An antibody binding at this site has to accommodate charge, bare backbone and greasy surface within one small patch. An arginine projects from the start of a helix, beside a glycine-containing loop whose peptide groups need partners if buried, with a leucine and a tryptophan nearby. The target was an RNA polymerase alpha subunit C-terminal domain-containing protein from Hyphomicrobiales.

Target sequence: MPQVSQKRTKTGGGDTEDPLLTTCLPGWIARSLARSGIHRMSQLADMKNAELLKLAGIGPRSVEQIRSAIRKFKRNRTHVSAAQSKQ

Starting antibody Fv: VH: QVQLVQSGAEVKKPGSSVKVSCKASGGIFSKYFYSWVRQAPGQGLEYLGWIILLYGVEKYNEKFKGRVTITADKSTSTAYMELSSLRSEDTAVYYCARSAIYPSDSDDGLAYWGQGTMVTVSS VL: DVVMTQSPLSLPVTLGQPASISCRSSQSALDDDGNNYLYWFQQRPGQSPRRLIYKASNRASGVPDRFSGSGSGTDFTLKISRVEAEDVGVYYCMQEDDVSYTFGQGTKLEIK

Computed backbone of the complex, before any changes:
Amino acid sequence: MPQVSQKRTKTGGGDTEDPLLTTCLPGWIARSLARSGIHRMSQLADMKNAELLKLAGIGPRSVEQIRSAIRKFKRNRTHVSAAQSKQ
Amino acid sequence: QVQLVQSGAEVKKPGSSVKVSCKASGGIFSKYFYSWVRQAPGQGLEYLGWIILLYGVEKYNEKFKGRVTITADKSTSTAYMELSSLRSEDTAVYYCARSAIYPSDSDDGLAYWGQGTMVTVSS
Amino acid sequence: DVVMTQSPLSLPVTLGQPASISCRSSQSALDDDGNNYLYWFQQRPGQSPRRLIYKASNRASGVPDRFSGSGSGTDFTLKISRVEAEDVGVYYCMQEDDVSYTFGQGTKLEIK
């Protein structure tokens, strides 16, 4: 049976499959998220705006930038997947 | 009539609570931040917290550690601030202020203010 | 914690003369979007605060053009080109940091 975890690791995008927030967000936002134990994009990707706004140090401007970073994160994974499958 | 109309002055004893109202007009009530700021006699301005119903979120200045509760009633377009366990140093004028939610809006940053509500805490 | 420091705290001015108020922040108000989230308020005696300047340099609606704001990052200035009698009051700078507001101590402007 194929190893799903191996395939997922090898098809990741960006600088790692799950980038550190310090590489994707302004430092002050990444530091705020770190206080809530959040260090990588995968931990944010499915959070709703109301959930983000409840995190310490996270207000509406942070949420807008977080949404933009999540969109880029999801697009990179989608574009890499689509390019590989069309080959 | 001003756009943000606050409830009248109050005199309270230490240990009690006060609830100040702020009735808003203009725009869609749930789509603005409603903030509370106070000013002790002869002193500067101090932020207490804000609410926005669109996101279902309120935030508070940590200095008050659960003594402040900010609520709102969409049906009456009214924001409320309740301060509990009152002390003499809570004697101040309490202001509500309104901000637009988008950073690009010219009405961001406490653009509109209520007339203030004097709260006196005397032993 | 953000600390906002205004200078001077007391500002006696002759009618018709310019006035200048400085505000310094312990944390840069400049965001990645290129805006400075720094605001100026006027409080006339016995009145509520009134916003004069938003995002460092933009005059709010209805504010006379003798008021101007400037600066970026941590250092900001409010200028009044020619002080009028109705300008008496206390002036506050304020920084917005996405979750809260921090005010300076205030500058009391008086006519001498």

All structures and binding effects were computed with a model, and none was measured. Numbering is sequential along each chain. Antibody residues are marked heavy or light, and unmarked residues belong to the target.

The first design carried light p.Tyr37Gln + light p.Asp98Leu. Light Tyr37, in CDR-L1, had rested against target Arg61. Light Asp98, in CDR-L3, had hydrogen-bonded to the backbone of Gly59, Arg61 and Ser62 and to the Ser62 side chain. Predicted affinity was far lower than for the start, and the model found no reliable pose. Leucine cannot make those bonds, although losing the aromatic ring may also have mattered.

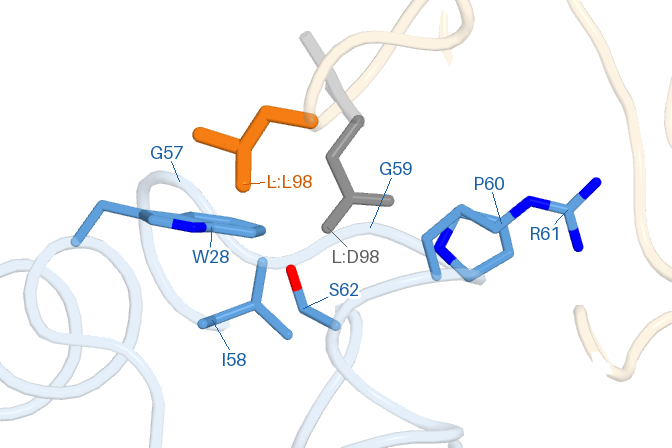
Light p.Asp98Leu beside target Gly59, Arg61 and Ser62, with the old side chain gray, the new one orange and target residues blue. Only one of the repeated predictions is pictured each time, with dashes for its possible hydrogen bonds; the text follows the consensus of the predictions, so the two can differ.

Light p.Asp98Glu lengthened the same backbone-binding side chain while keeping its charge. This was predicted to weaken binding, and the pose was uncertain. Aspartate probably capped the exposed amides at the start of the target helix, a role that depends on reach as well as charge.

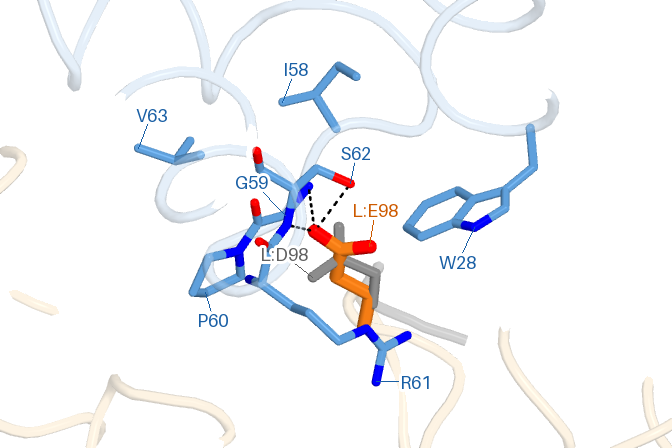
Light p.Asp98Glu with target Trp28 and Ile58 through Val63.

Light p.Asp31Val removed a CDR-L1 salt bridge to Arg61. The design ranked about level with the start, which was retained. Valine only grazed Arg61 and Gln65, suggesting that the salt bridge had offered little net benefit.

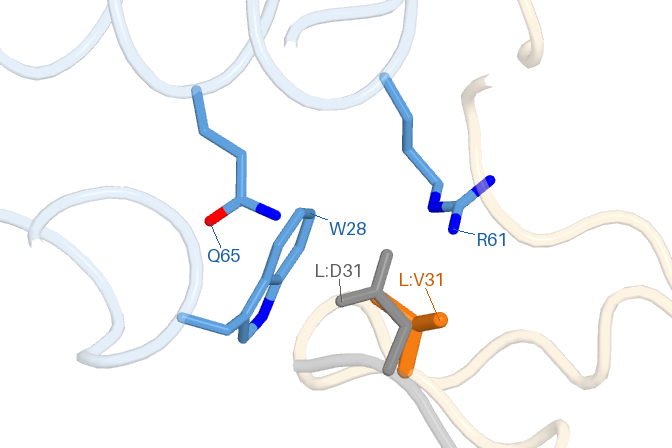
Light p.Asp31Val near target Trp28, Arg61 and Gln65.

Heavy p.Phe33Tyr + light p.Asp31Tyr replaced that same aspartate along with a CDR-H1 ring that lay against Pro60. The pair was predicted to strengthen binding and became the best design so far. Light Tyr31 packed against Trp28 and Arg61, while heavy Tyr33 made no lasting contact. A broad ring plausibly suited the flat indole and guanidinium groups, but neither edit was tested alone.

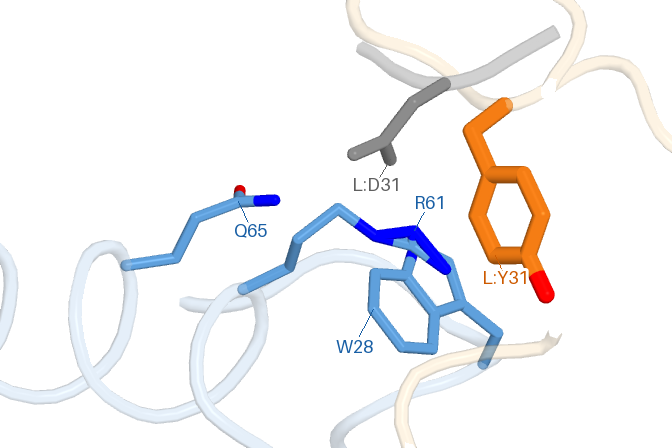
Light p.Asp31Tyr with target Trp28, Arg61 and Gln65.

On that background, light p.Asp32Ile + light p.Asp97Gln neutralized acids that had, respectively, touched Pro26 and brushed Arg61. The design ranked lower. Light Ile32 reached Pro26 and Gln65, and light Gln97 had no steady partner. Heavy Pro103 gained contact with Glu64, and heavy Asp108 a salt bridge to Arg61, so the contacts did not readily explain the decline.

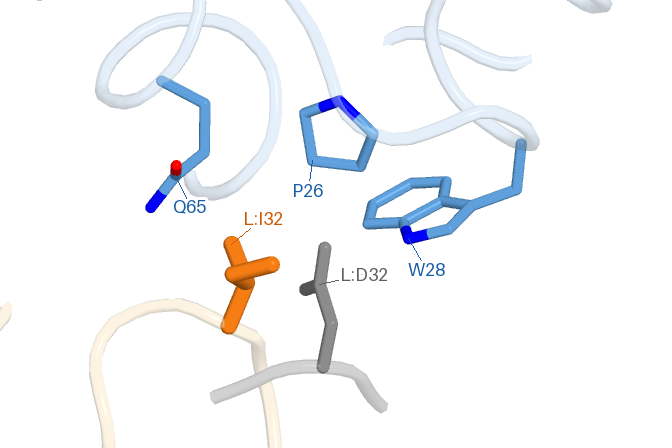
Light p.Asp32Ile near target Pro26, Trp28 and Gln65.

Light p.Asp98Phe replaced the aspartate at the helix start, which by now also touched Trp28 and formed a salt bridge with Arg61. By the model, this design was far less likely to bind. No dependable pose emerged, presumably because a bulky ring could not satisfy the backbone amides.

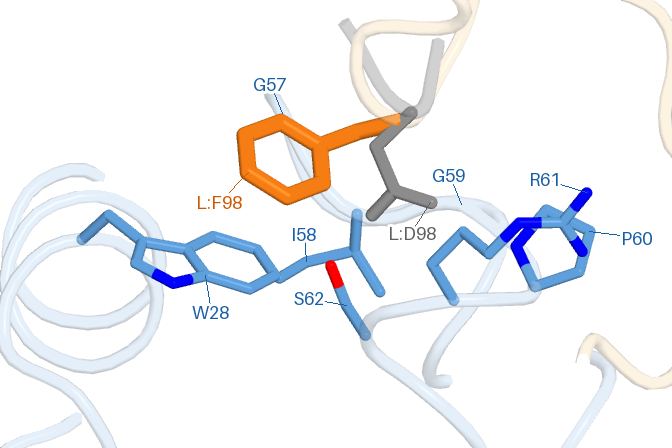
Light p.Asp98Phe with target Trp28 and Gly57 through Ser62.

Heavy p.Val57Tyr enlarged a CDR-H2 residue nestled against Ala50, Leu53 and Lys54. The edit was predicted to diminish binding. Tyrosine kept only Leu53. Despite new contacts elsewhere, heavy Lys59 lost its bond to the Leu53 backbone and light Val99 lost contact with Ile58. The ring may have been too large to fit without shifting its neighbors.

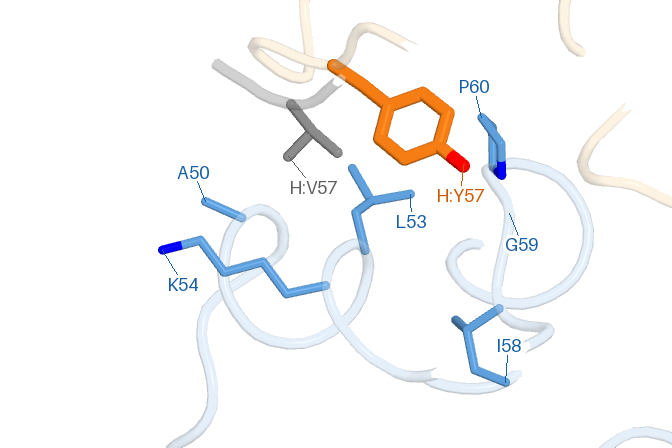
Heavy p.Val57Tyr beside target Ala50, Leu53 and Lys54.

Heavy p.Ile52Leu + light p.Glu96Asp altered a CDR-H2 residue that skimmed Pro60 and a CDR-L3 acid paired with Arg61. Predicted affinity was essentially unchanged, and the edits were not kept. Heavy Leu52 still only skimmed Pro60, while light Asp96 retained the salt bridge and added a hydrogen bond through its own backbone. Light Tyr31 also gained a bond to Arg61, but light Asp98 lost contact with Trp28, so gains and losses may have cancelled.

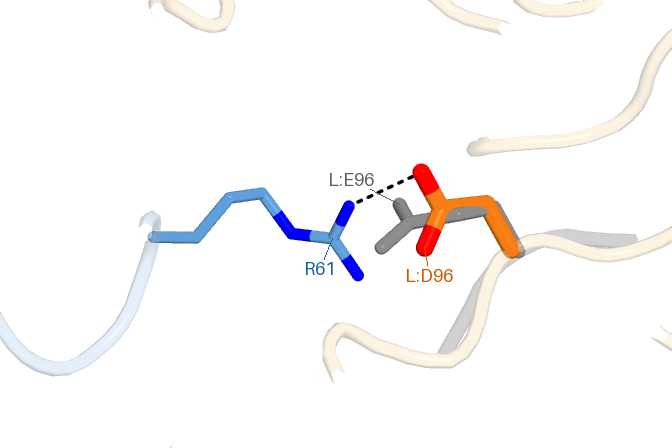
Light p.Glu96Asp next to target Arg61.

In heavy p.Tyr55Ile + light p.Asp97Glu, the outgoing CDR-H2 tyrosine had covered Asn49 and Leu53, whereas the aspartate had scarcely reached Arg61. The design ranked far lower and could not be placed with confidence. Loss of the tyrosine's packing seemed the likelier cause, though the edits were not separated.

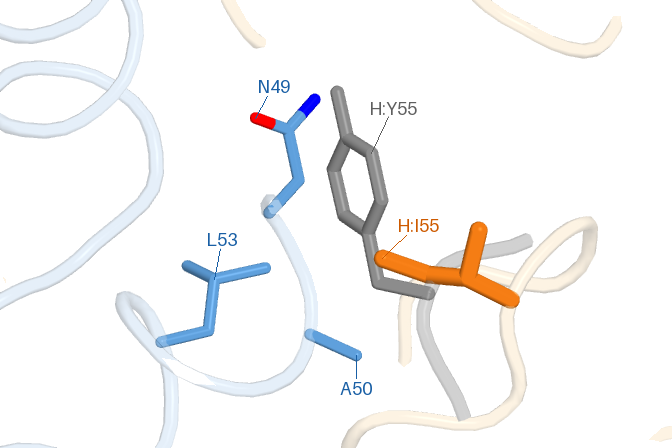
Heavy p.Tyr55Ile with target Asn49, Ala50 and Leu53.

Heavy p.Ile52Tyr + light p.Asp98Ser changed the marginal Pro60 contact and the aspartate bonded to Gly59, Arg61 and Ser62. Predicted affinity was lower. Heavy Tyr52 lay against Leu53 and Pro60, and Arg61 found new partners. Light Ser98 touched Trp28 and bonded to the Gly57 backbone instead of the helix start. The added contacts apparently could not make up for the lost cap.

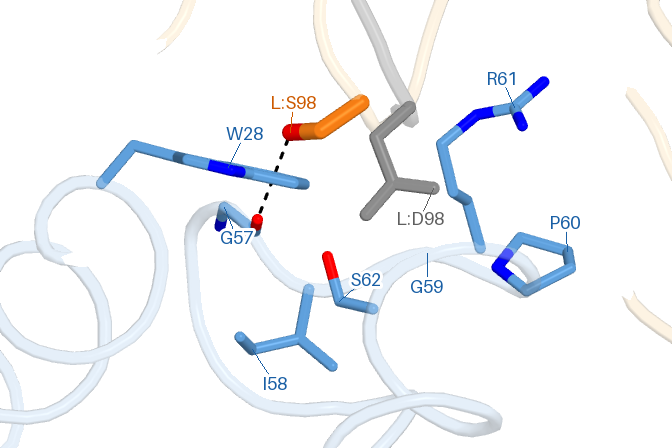
Light p.Asp98Ser among target Trp28, Gly57, Gly59, Arg61 and Ser62.

Light p.Glu96Ser exchanged an acid salt-bridged to Arg61 for a small neutral residue. It was predicted to boost binding and was carried forward. Serine hydrogen-bonded to Arg61 through both backbone and side chain, while heavy Ile52 gained contact with Leu53 and heavy Pro103 with Glu64. The shorter side chain may have let the surfaces settle closer together.

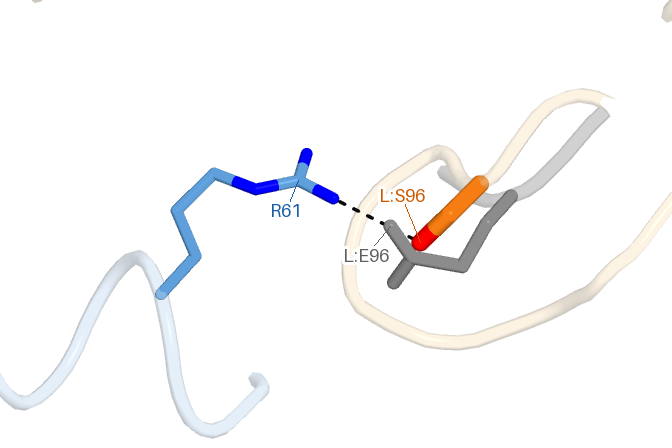
Light p.Glu96Ser next to target Arg61.

Light p.Asp98Gln + light p.Val99Leu replaced the helix-capping aspartate and its neighbor, which had rested on Gly57 and Ile58. Against the new best design so far, this was predicted to weaken binding greatly, and no convincing pose remained. Both longer side chains may have crowded the target loop, and glutamine also lacked the negative charge.

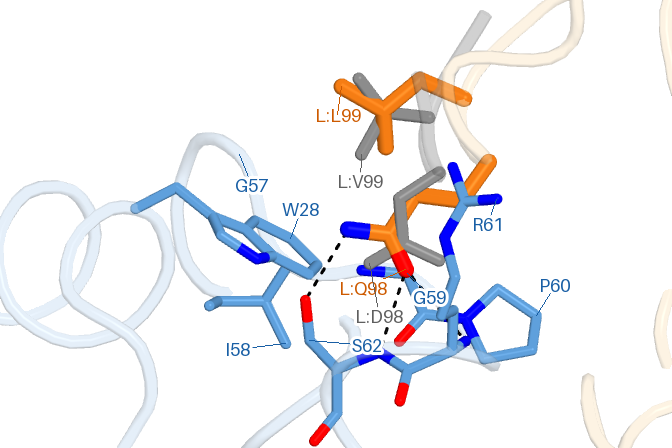
Light p.Asp98Gln + light p.Val99Leu with target Trp28 and Gly57 through Ser62.

Light p.Ser96Asp + light p.Asp98Phe changed the serine bonded to Arg61 and the aspartate holding the adjoining backbone. The design ranked far lower, with its placement unresolved. Phenylalanine alone had behaved similarly, which made it the probable cause.

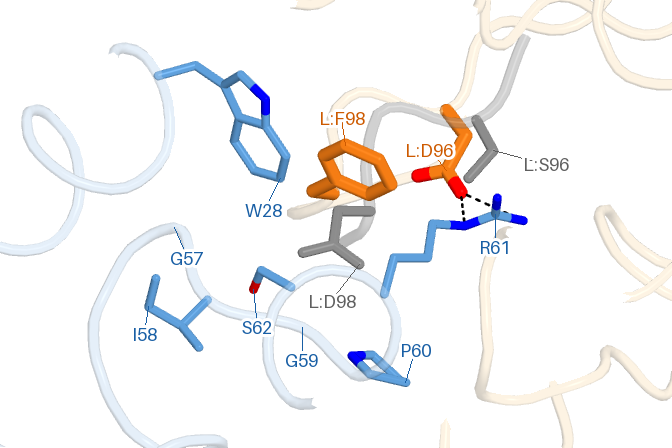
Light p.Ser96Asp + light p.Asp98Phe near target Trp28, Gly59, Arg61 and Ser62.

Heavy p.Val57Asp + heavy p.Pro103Glu put acids where valine had touched Leu53 and Lys54 and where the CDR-H3 proline had touched Arg61 and Glu64. The model judged binding much less likely and gave no trustworthy pose. Burying a charge against Leu53, or repelling Glu64, could have been responsible.

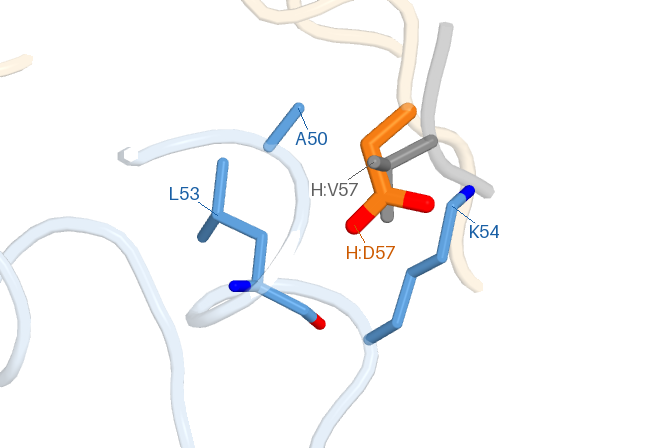
Heavy p.Val57Asp beside target Ala50, Leu53 and Lys54.

Heavy p.Tyr33Ile + light p.Ser96Asp replaced a ring that only grazed Pro60 and the serine bonded to Arg61. Predicted affinity was higher, and both edits were kept. Light Asp96 formed a salt bridge to Arg61 and preserved the backbone bond. Heavy Ile33 stayed at the fringe of Pro60, and heavy Ile52 lost contact with Leu53. A short acid may have combined close fit with charge pairing, but an earlier design containing it had ranked level with glutamate, so the heavy edit may have contributed.

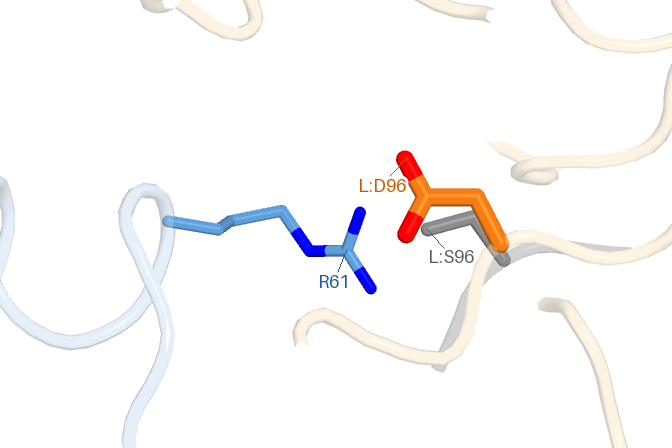
Light p.Ser96Asp next to target Arg61.

Heavy p.Pro103Ser + heavy p.Ser106Glu changed the proline lying against Arg61 and Glu64 and a CDR-H3 serine with no regular target contact. The ranking hardly moved, and neither edit was retained. Heavy Ser103 still touched Arg61 and hydrogen-bonded to Glu64, which heavy Tyr102 now also contacted, while heavy Glu106 stayed unengaged. The new bonds perhaps only repaid the cost of displacing water.

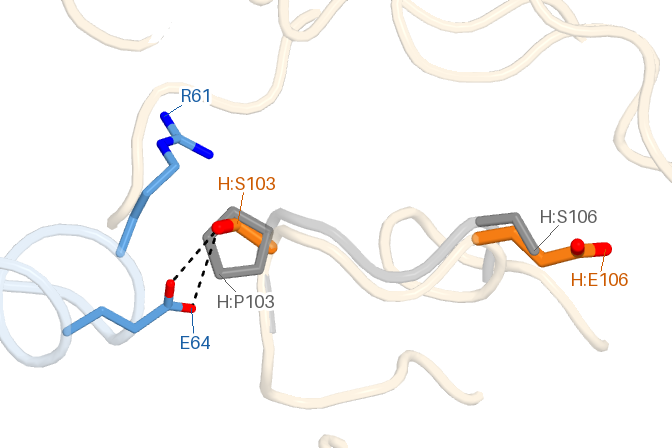
Heavy p.Pro103Ser + heavy p.Ser106Glu with target Arg61 and Glu64.

The best design overall differed from the start by heavy p.Phe33Ile + light p.Asp31Tyr + light p.Glu96Asp. It ranked far higher than the start, and its interface was predicted with moderate confidence.

Final sequence: VH: QVQLVQSGAEVKKPGSSVKVSCKASGGIFSKYIYSWVRQAPGQGLEYLGWIILLYGVEKYNEKFKGRVTITADKSTSTAYMELSSLRSEDTAVYYCARSAIYPSDSDDGLAYWGQGTMVTVSS VL: DVVMTQSPLSLPVTLGQPASISCRSSQSALYDDGNNYLYWFQQRPGQSPRRLIYKASNRASGVPDRFSGSGSGTDFTLKISRVEAEDVGVYYCMQDDDVSYTFGQGTKLEIK

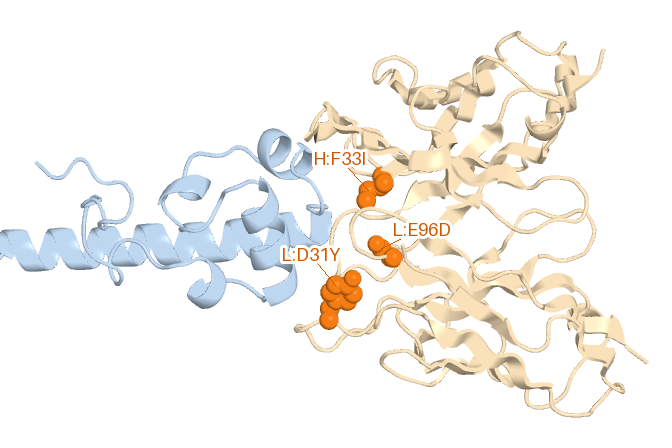
The whole final complex, with the target pale blue, the antibody pale orange and side chains that differ from the start as orange spheres.

Above all, the predictions favored light Asp98 against the backbone of Gly59, Arg61 and Ser62: every design that replaced it ranked lower, even with glutamate. Around Arg61 they favored aromatic light Tyr31, which also reached Trp28, together with light Tyr37 and a short polar residue, aspartate or serine, at light 96. At the Leu53 patch they favored aromatic heavy Tyr55 and compact, nonpolar heavy Val57. Several of these preferences rested on paired edits.

Light Val99 on Gly57 and Ile58, light Asp32 on Pro26 and heavy Pro103 on Arg61 and Glu64 filled out the modelled interface. So did heavy Trp50 on Pro60 and heavy Lys59, bonded to the backbone of Leu53, Leu55 and Ile58, neither of which was varied. The predictions argued against bulk at heavy 57, against adding acids at heavy 57 and 103 together, and against assuming that extra contacts with Arg61 can substitute for the backbone cap.